The starting design was a 64-residue minibinder that laid two helices against YciN, a protein from Gammaproteobacteria.

Target sequence: MSHKKPITEFELLLIANQLIQDHECYIEGMRATQVEEKEGVLVFKGEYFLTEQGLPTEKTTAVFNMFKYLAHHLSPEFTLQK

Starting binder sequence: DDEEEEEILIVILEEFSELFFRFFEKLRERIRRGEDTAEDLRLFRQFRRELFEIIREIEEARRQ

Modelled complex:
Amino acid sequence: MSHKKPITEFELLLIANQLIQDHECYIEGMRATQVEEKEGVLVFKGEYFLTEQGLPTEKTTAVFNMFKYLAHHLSPEFTLQK
Amino acid sequence: DDEEEEEILIVILEEFSELFFRFFEKLRERIRRGEDTAEDLRLFRQFRRELFEIIREIEEARRQ
Repeated sequence: MSHKKPITEFELLLIANQLIQDHECYIEGMRATQVEEKEGVLVFKGEYFLTEQGLPTEKTTAVFNMFKYLAHHLSPEFTLQK
Repeated sequence: DDEEEEEILIVILEEFSELFFRFFEKLRERIRRGEDTAEDLRLFRQFRRELFEIIREIEEARRQ
């Protein structure tokens, strides 16, 4: 049985945003602002760079792929502590 | 491992499917109002392609 490290949302977002800033695909303003755990998966949410009409831009896809990367990278290591 | 990867992908697919359908409803309303949506349609299709890529990744994770 795998032992994940307990972590608060605040601490996890600090780690996640450091990974985002250091990633080669970083876009200025890209930021995770919330994380939830569902079925052992860490789901990150944040700035999606939507239009005023709430529709995606080119940056929206980049954010989606970054949050997918974060889920893969961090879900095996951490579990959210309430 | 492949089981953990598949579970991650399934949860991600579920979360972003909700976002996809929210975009679809907003786009539909703009089309119905007769607004210029050519760029919106292009970007919406780009986002849709990424979601379908997740499905393909799930299929790959299931192969042994």

Binder helix 1 ran from target His72 and Pro76, past strand residues Val41 and Val43, to the loop around target Leu55. Helix 2 covered target Pro56 to Lys68, with salt bridges to Glu58 and Lys68. Binder Phe16, Phe47, Glu50, Leu51 and Ile54 gathered around target Phe64.

All structures and outcomes here were computed, and none was tested experimentally. Each mutant was compared with the parent, the best design up to that point, and every change was in the binder.

With p.Glu50Asn, predicted binding was essentially unchanged. This helix 2 glutamate had lain against target Thr61 and Phe64 and hydrogen-bonded to Asn65. The shorter asparagine only grazed them, suggesting that those contacts contributed little. The parent was kept.

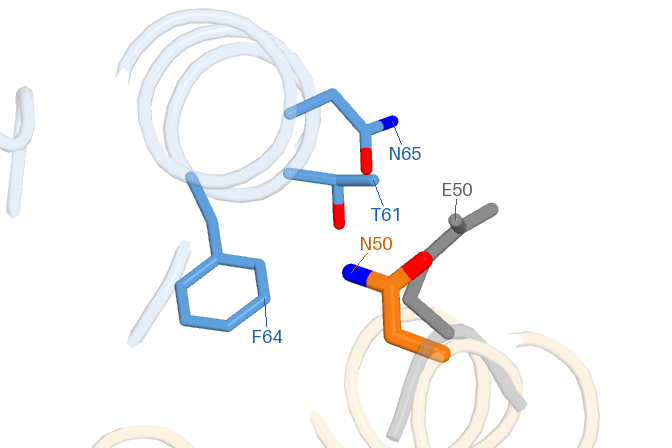
p.Glu50Asn beside target Thr61, Phe64 and Asn65, with the old side chain gray, the new one orange and target residues blue. Throughout, dashed lines are the polar contacts of just the one model drawn; only those that persist from model to model count as bonds in the text.

Combining p.Leu43Lys, p.Phe47Gln and p.Glu50Ser made predicted affinity fall sharply. The original helix 2 residues had covered target Pro56 to Asn65, and the mutant could not be placed reliably. Replacing hydrophobic side chains with polar ones may have undermined that face.

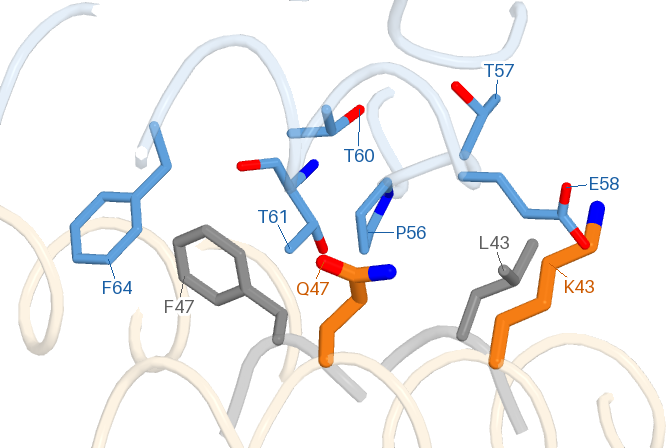
p.Phe47Gln and p.Leu43Lys overlaid on the parent's pose, near target Pro56, Glu58 and Phe64.

The mutant p.Leu43Arg came out about level in the prediction and was not adopted. Arginine preserved leucine's contacts with target Pro56, Thr57 and Glu58, probably through its long aliphatic stem. An added salt bridge to Glu58 brought no clear benefit.

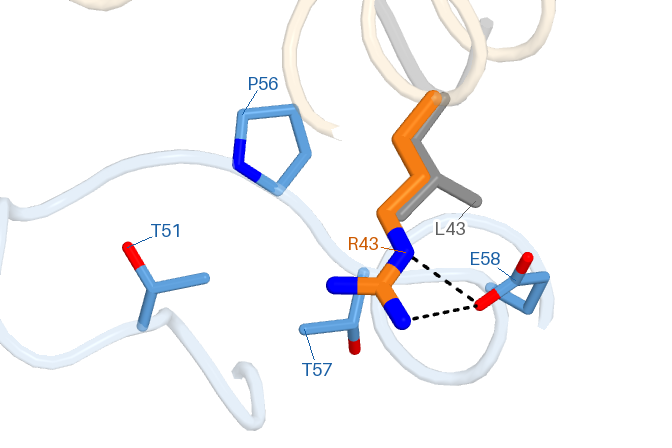
p.Leu43Arg with target Pro56, Thr57 and Glu58.

A mutant carrying p.Phe23Tyr, p.Leu43Glu and p.Phe44Tyr was predicted to bind worse. Tyr23 lost target Thr60, and Tyr44 made no lasting contact. Glu43 hydrogen-bonded to the backbone of target Glu58 but brought like charges together, and binder Arg42 lost its salt bridge there. Repulsion plausibly contributed.

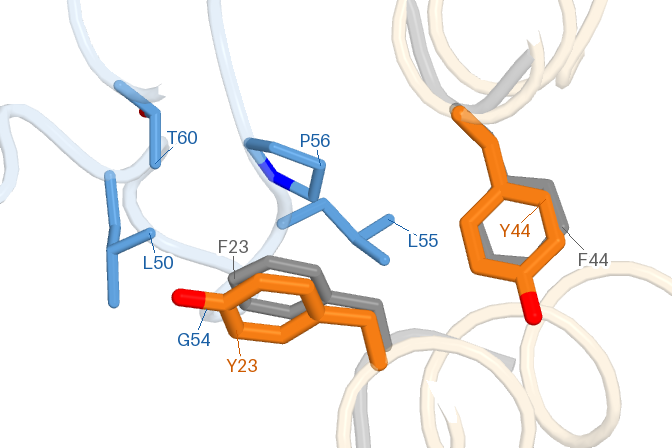
p.Phe23Tyr and p.Phe44Tyr near target Leu50, Pro56 and Thr60.

For p.Leu51Val, predicted affinity held steady, and the parent stayed. Valine still reached target Phe64 from helix 2, so a smaller hydrophobic residue seemed sufficient.

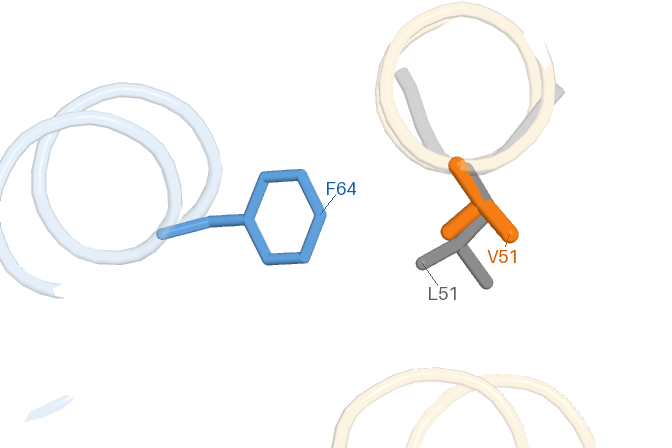
p.Leu51Val beside target Phe64.

Together, p.Leu9His, p.Leu27Phe and p.Arg42Gln reduced predicted binding. His9 added a hydrogen bond to target His72, while Phe27, like leucine, only brushed target Leu55. Neutral Gln42 gave up the salt bridge to target Glu58, one possible cause among several.

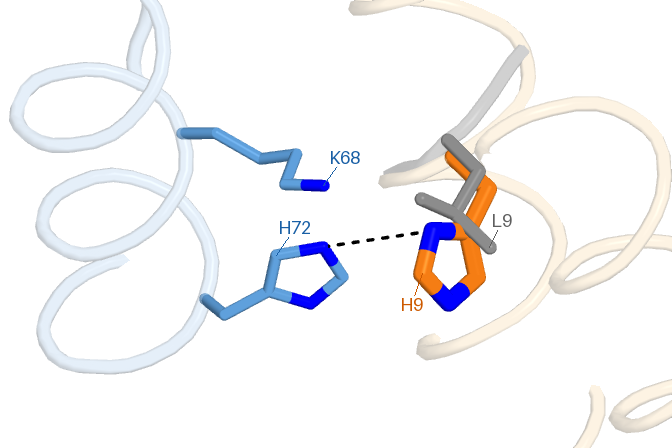
p.Leu9His with target Lys68 and His72.

With p.Glu7Arg, p.Leu27Val and p.Arg42Glu, predicted affinity decreased. Arg7 reached the backbone of target Glu39 with a hydrogen bond, and Val27 stayed marginal to target Leu55. Reversing the charge at position 42 removed the bridge to target Glu58, which may have outweighed any gain.

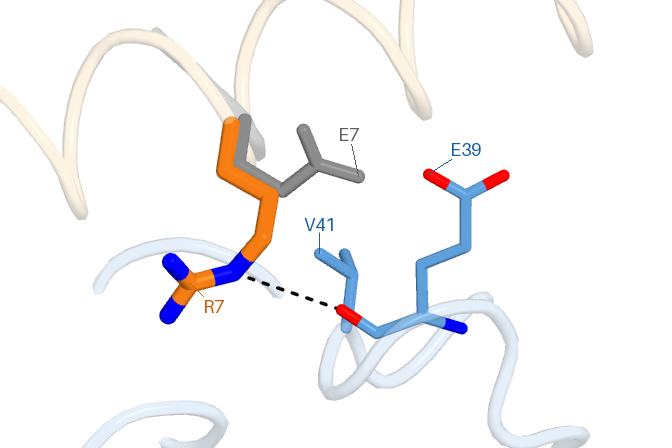
p.Glu7Arg with target Glu39 and Val41.

The combination of p.Glu5Tyr, p.Ile8Gln and p.Leu43Thr came out behind in the prediction. Tyr5 leaned on target His72. Ile8 had nestled among target Val41, Ala71, His72 and Ser75, whereas glutamine kept Val41 and hydrogen-bonded to His72. Thr43 bonded to the backbone of target Pro56 but lost Glu58. New hydrogen bonds apparently did not repay lost packing.

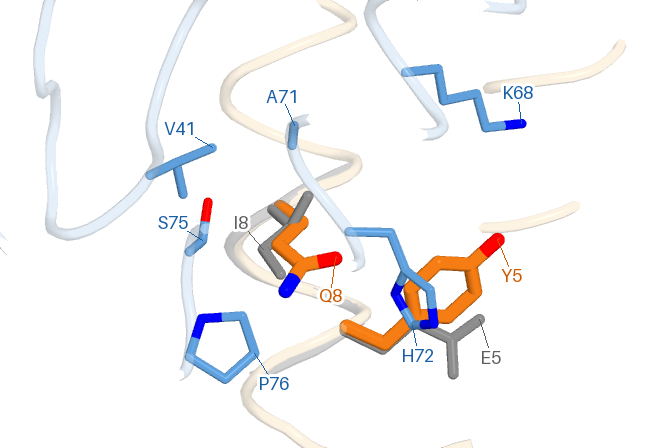
p.Ile8Gln and p.Glu5Tyr near target Val41, Ala71, His72 and Ser75.

Introducing p.Glu4Phe, p.Phe23Trp and p.Phe47His lowered predicted affinity. Phe4 spread from target Pro76 to Gly40 and Ser75, Trp23 extended to target Phe64, and His47 hydrogen-bonded to target Thr61. Although binder Ile54 left Phe64, these mostly broader contacts did not explain the decline.

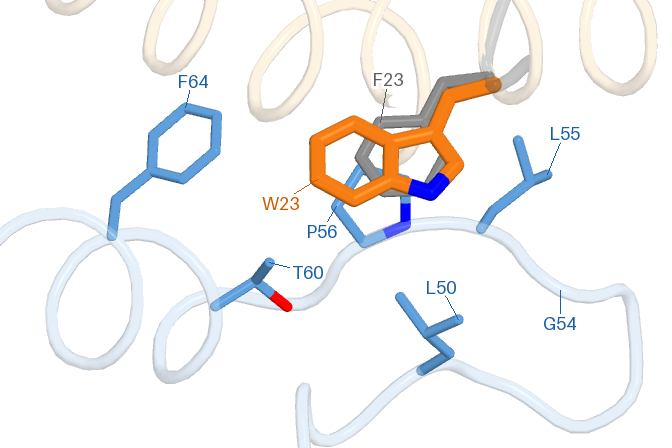
p.Phe23Trp among target Leu50, Pro56, Thr60 and Phe64.

On its own, p.Leu27Trp was predicted to bind worse. Both side chains merely skimmed target Leu55, whose contact shifted from binder Asp40 to Arg30. The contacts gave no clear cause, though the bulky ring may have disturbed its neighbors.

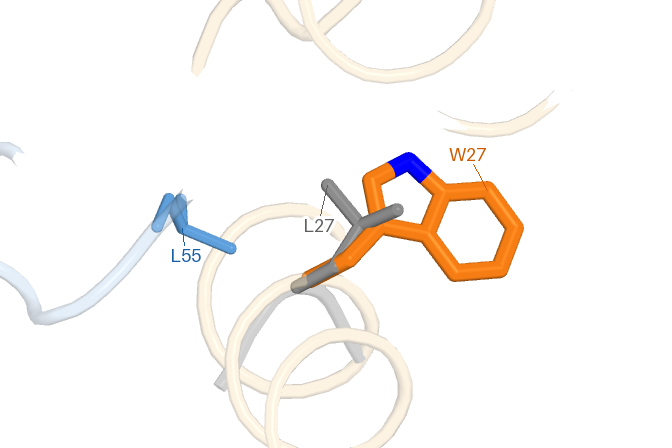
p.Leu27Trp near target Leu55.

When p.Val11Arg, p.Phe47Tyr and p.Glu50Ile were combined, predicted affinity fell. Arg11 added target Lys38 to valine's contacts with Glu39 and Val41, placing positive charges near each other. Tyr47 lost target Thr60, and Ile50 lost target Phe64 and Asn65. Either region could have been responsible.

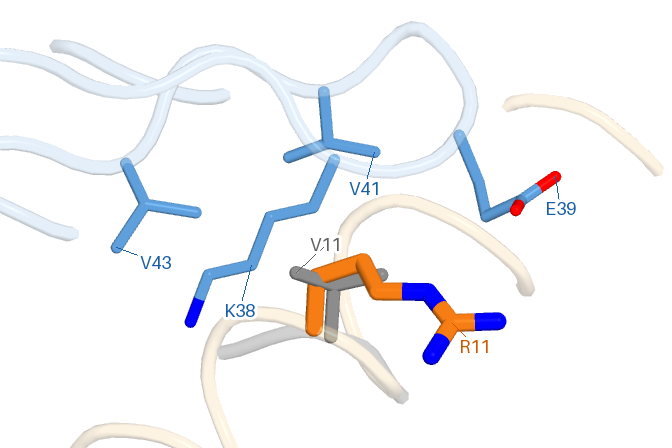
p.Val11Arg with target Lys38, Glu39 and Val41.

With p.Glu7Arg alone, predicted binding was improved, and this mutant became the parent. The helix 1 glutamate had hardly reached target Glu39 and Val41, whereas arginine rested against Glu39 and hydrogen-bonded to its backbone. A long, positive side chain probably suited this acidic loop. The earlier decline with Arg7 therefore pointed to the accompanying changes at 27 or 42.

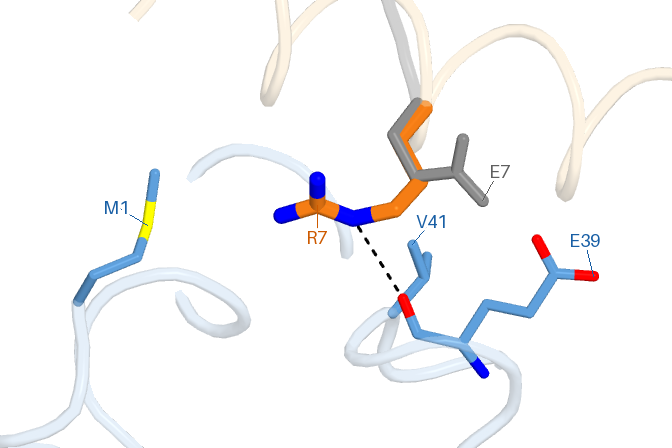
p.Glu7Arg with target Met1, Glu39 and Val41.

Adding p.Glu15Gln, p.Phe16Tyr and p.Arg30Phe caused a large decrease in predicted affinity. Gln15 exchanged the salt bridge to target Lys38 for a hydrogen bond to the backbone of target Phe44. Tyr16 bonded to the backbone of target Phe64 but lost Phe67, perhaps because its hydroxyl fitted poorly in that aromatic patch. Phe30 added target Leu55, while binder Arg7 lost its hydrogen bond.

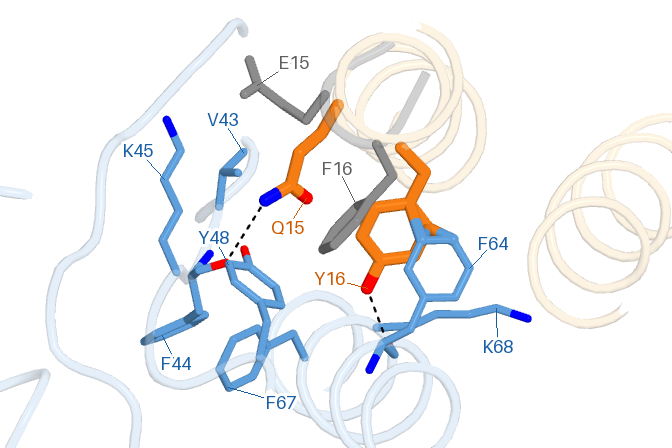
p.Glu15Gln and p.Phe16Tyr near target Val43, Phe44, Phe64 and Phe67.

The single change p.Glu15Tyr came out behind in the prediction. Tyrosine touched target Val43 and Lys45 and hydrogen-bonded to Tyr48, leaving binder Glu14 to pair with target Lys38. An acid may have suited this lysine-flanked spot better, although binder Leu51 also slipped off target Phe64.

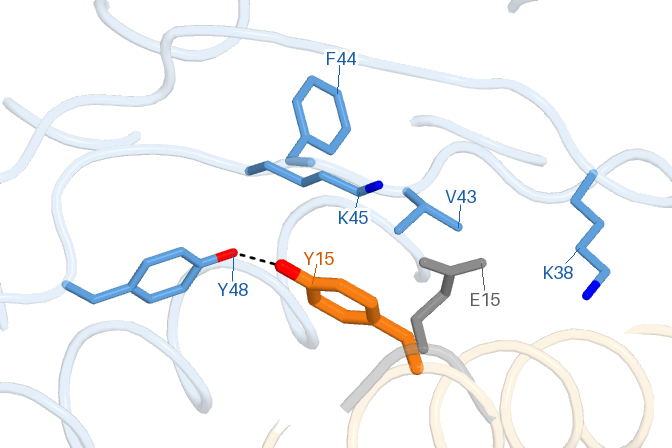
p.Glu15Tyr with target Lys38, Val43, Lys45 and Tyr48.

After p.Glu57Gln, predicted binding was reduced. The salt bridge from helix 2 to target Lys68 became a hydrogen bond. Because the two side chains were similar in size, the negative charge itself probably mattered.

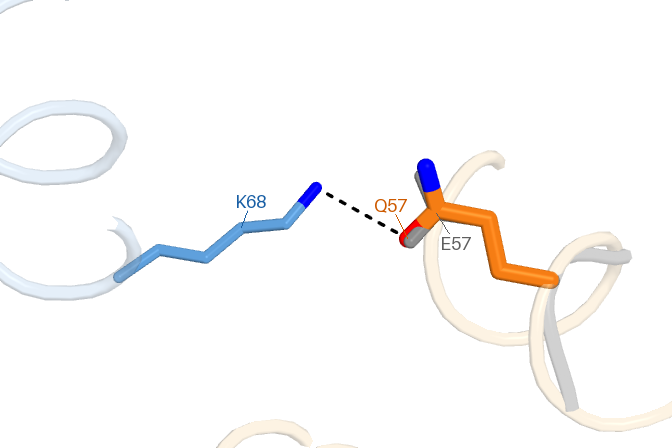
p.Glu57Gln beside target Lys68.

The mutant with p.Ile12Asn, p.Phe16Ile and p.Glu50Asp was predicted to bind far worse. Position 12 moved from target Ala71 to Lys68, Ile16 kept target Phe64 but lost Phe67, and Asp50 scarcely reached the target. Since shortening residue 50 had been tolerated before, thinner hydrophobic packing along helix 1 seemed the likelier cause.

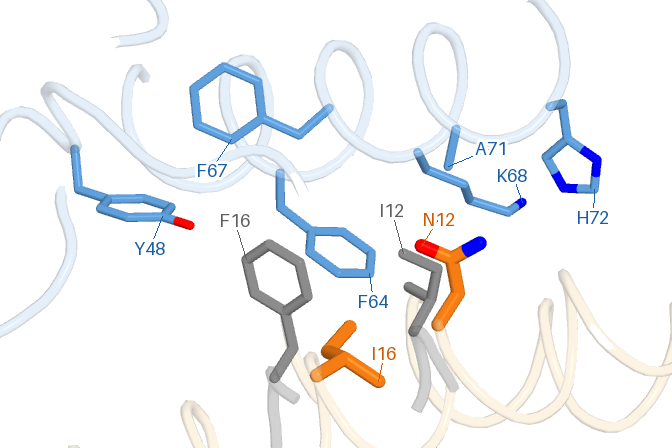
p.Ile12Asn and p.Phe16Ile near target Phe64, Phe67, Lys68 and Ala71.

With p.Lys26Leu, p.Glu50Met and p.Ile54Leu, predicted affinity dropped steeply. Leu26 added target Gly54 to its Leu55 contact, but binder Met50, Leu51 and Leu54 all parted from target Phe64. Loosening around that ring may have contributed, though no change was isolated.

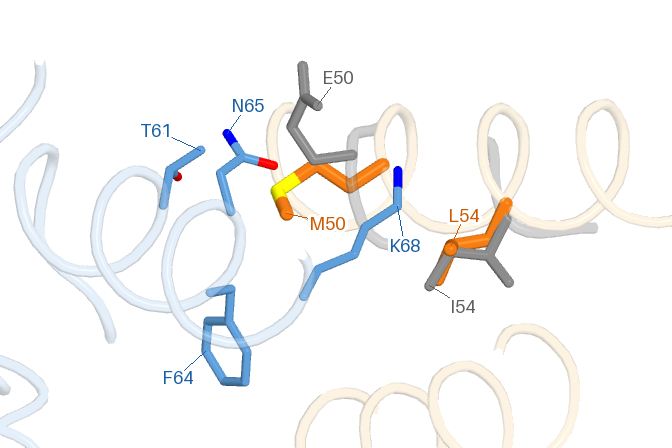
p.Glu50Met and p.Ile54Leu near target Thr61, Phe64 and Lys68.

Making p.Phe23Leu alone decreased predicted affinity. The helix 1 phenylalanine had spanned target Leu50, Leu55, Pro56 and Thr60, while leucine reached only Leu50 and Pro56. Binder Glu50, Leu51 and Ile54 also left target Phe64, suggesting that the ring helped seat both helices.

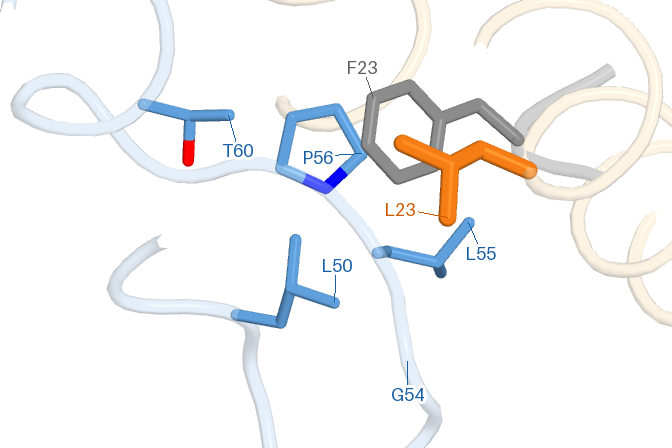
p.Phe23Leu among target Leu50, Leu55, Pro56 and Thr60.

The combination of p.Ser17Leu, p.Leu19Phe and p.Gln46Glu came out ahead in the prediction and was retained. Phe19 kept leucine's contact with target Tyr48 and also reached Phe64. Position 17 stayed off the interface, and Glu46 remained against target Thr61 while approaching the like charge of Glu58. The aromatic bridge was a plausible source of the gain, but the changes were never separated.

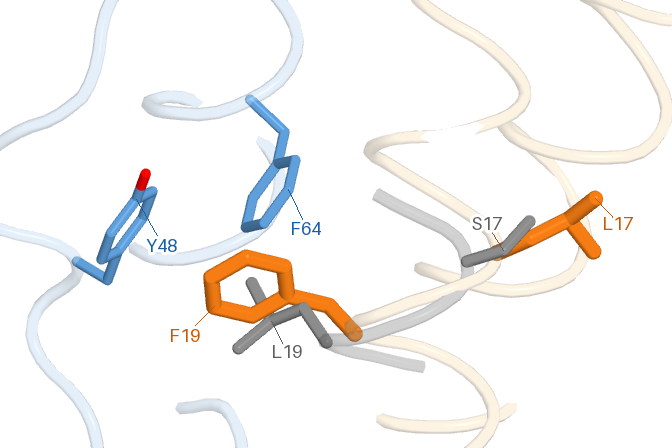
p.Leu19Phe and p.Ser17Leu, with target Tyr48 and Phe64.

That mutant was the best overall, carrying p.Glu7Arg, p.Ser17Leu, p.Leu19Phe and p.Gln46Glu. It was predicted to bind far better than the starting design, with a confidently modelled interface.

Final binder sequence: DDEEEERILIVILEEFLEFFFRFFEKLRERIRRGEDTAEDLRLFREFRRELFEIIREIEEARRQ

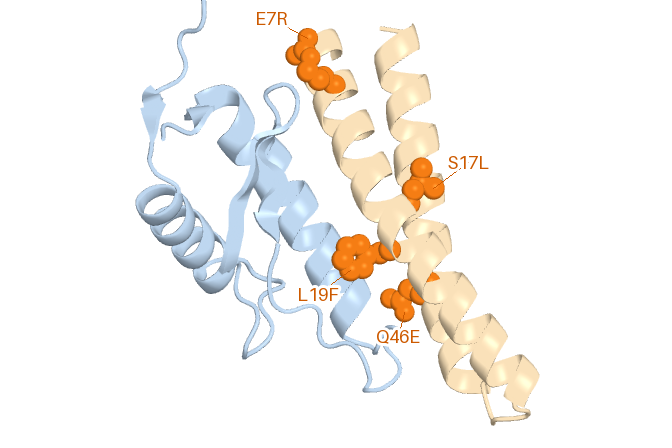
The final complex, with the target pale blue, the binder pale orange and side chains differing from the start as orange spheres.

The predictions favored a hydrophobic center, with binder Phe16, Phe19 and Phe47 around target Phe64, Phe23 against the target's Leu50 to Pro56 loop, and Ile8 and Ile12 near target Ala71. Of these, only position 23 was tested alone. Around that center they favored complementary charges: acids at binder positions 15 and 57 near the target's lysines, arginine at 7 and, less certainly, arginine at 42 facing target Glu58. Arg7's hydrogen bond was not evident in the final model, however.

Binder positions 43, 50 and 51 tolerated arginine, asparagine and valine, respectively. The predictions argued against shrinking Phe23, neutralizing Glu57 or putting bulky aromatics at 15 or 27. Combinations that made the hydrophobic center more polar also fared poorly, even when they added hydrogen bonds.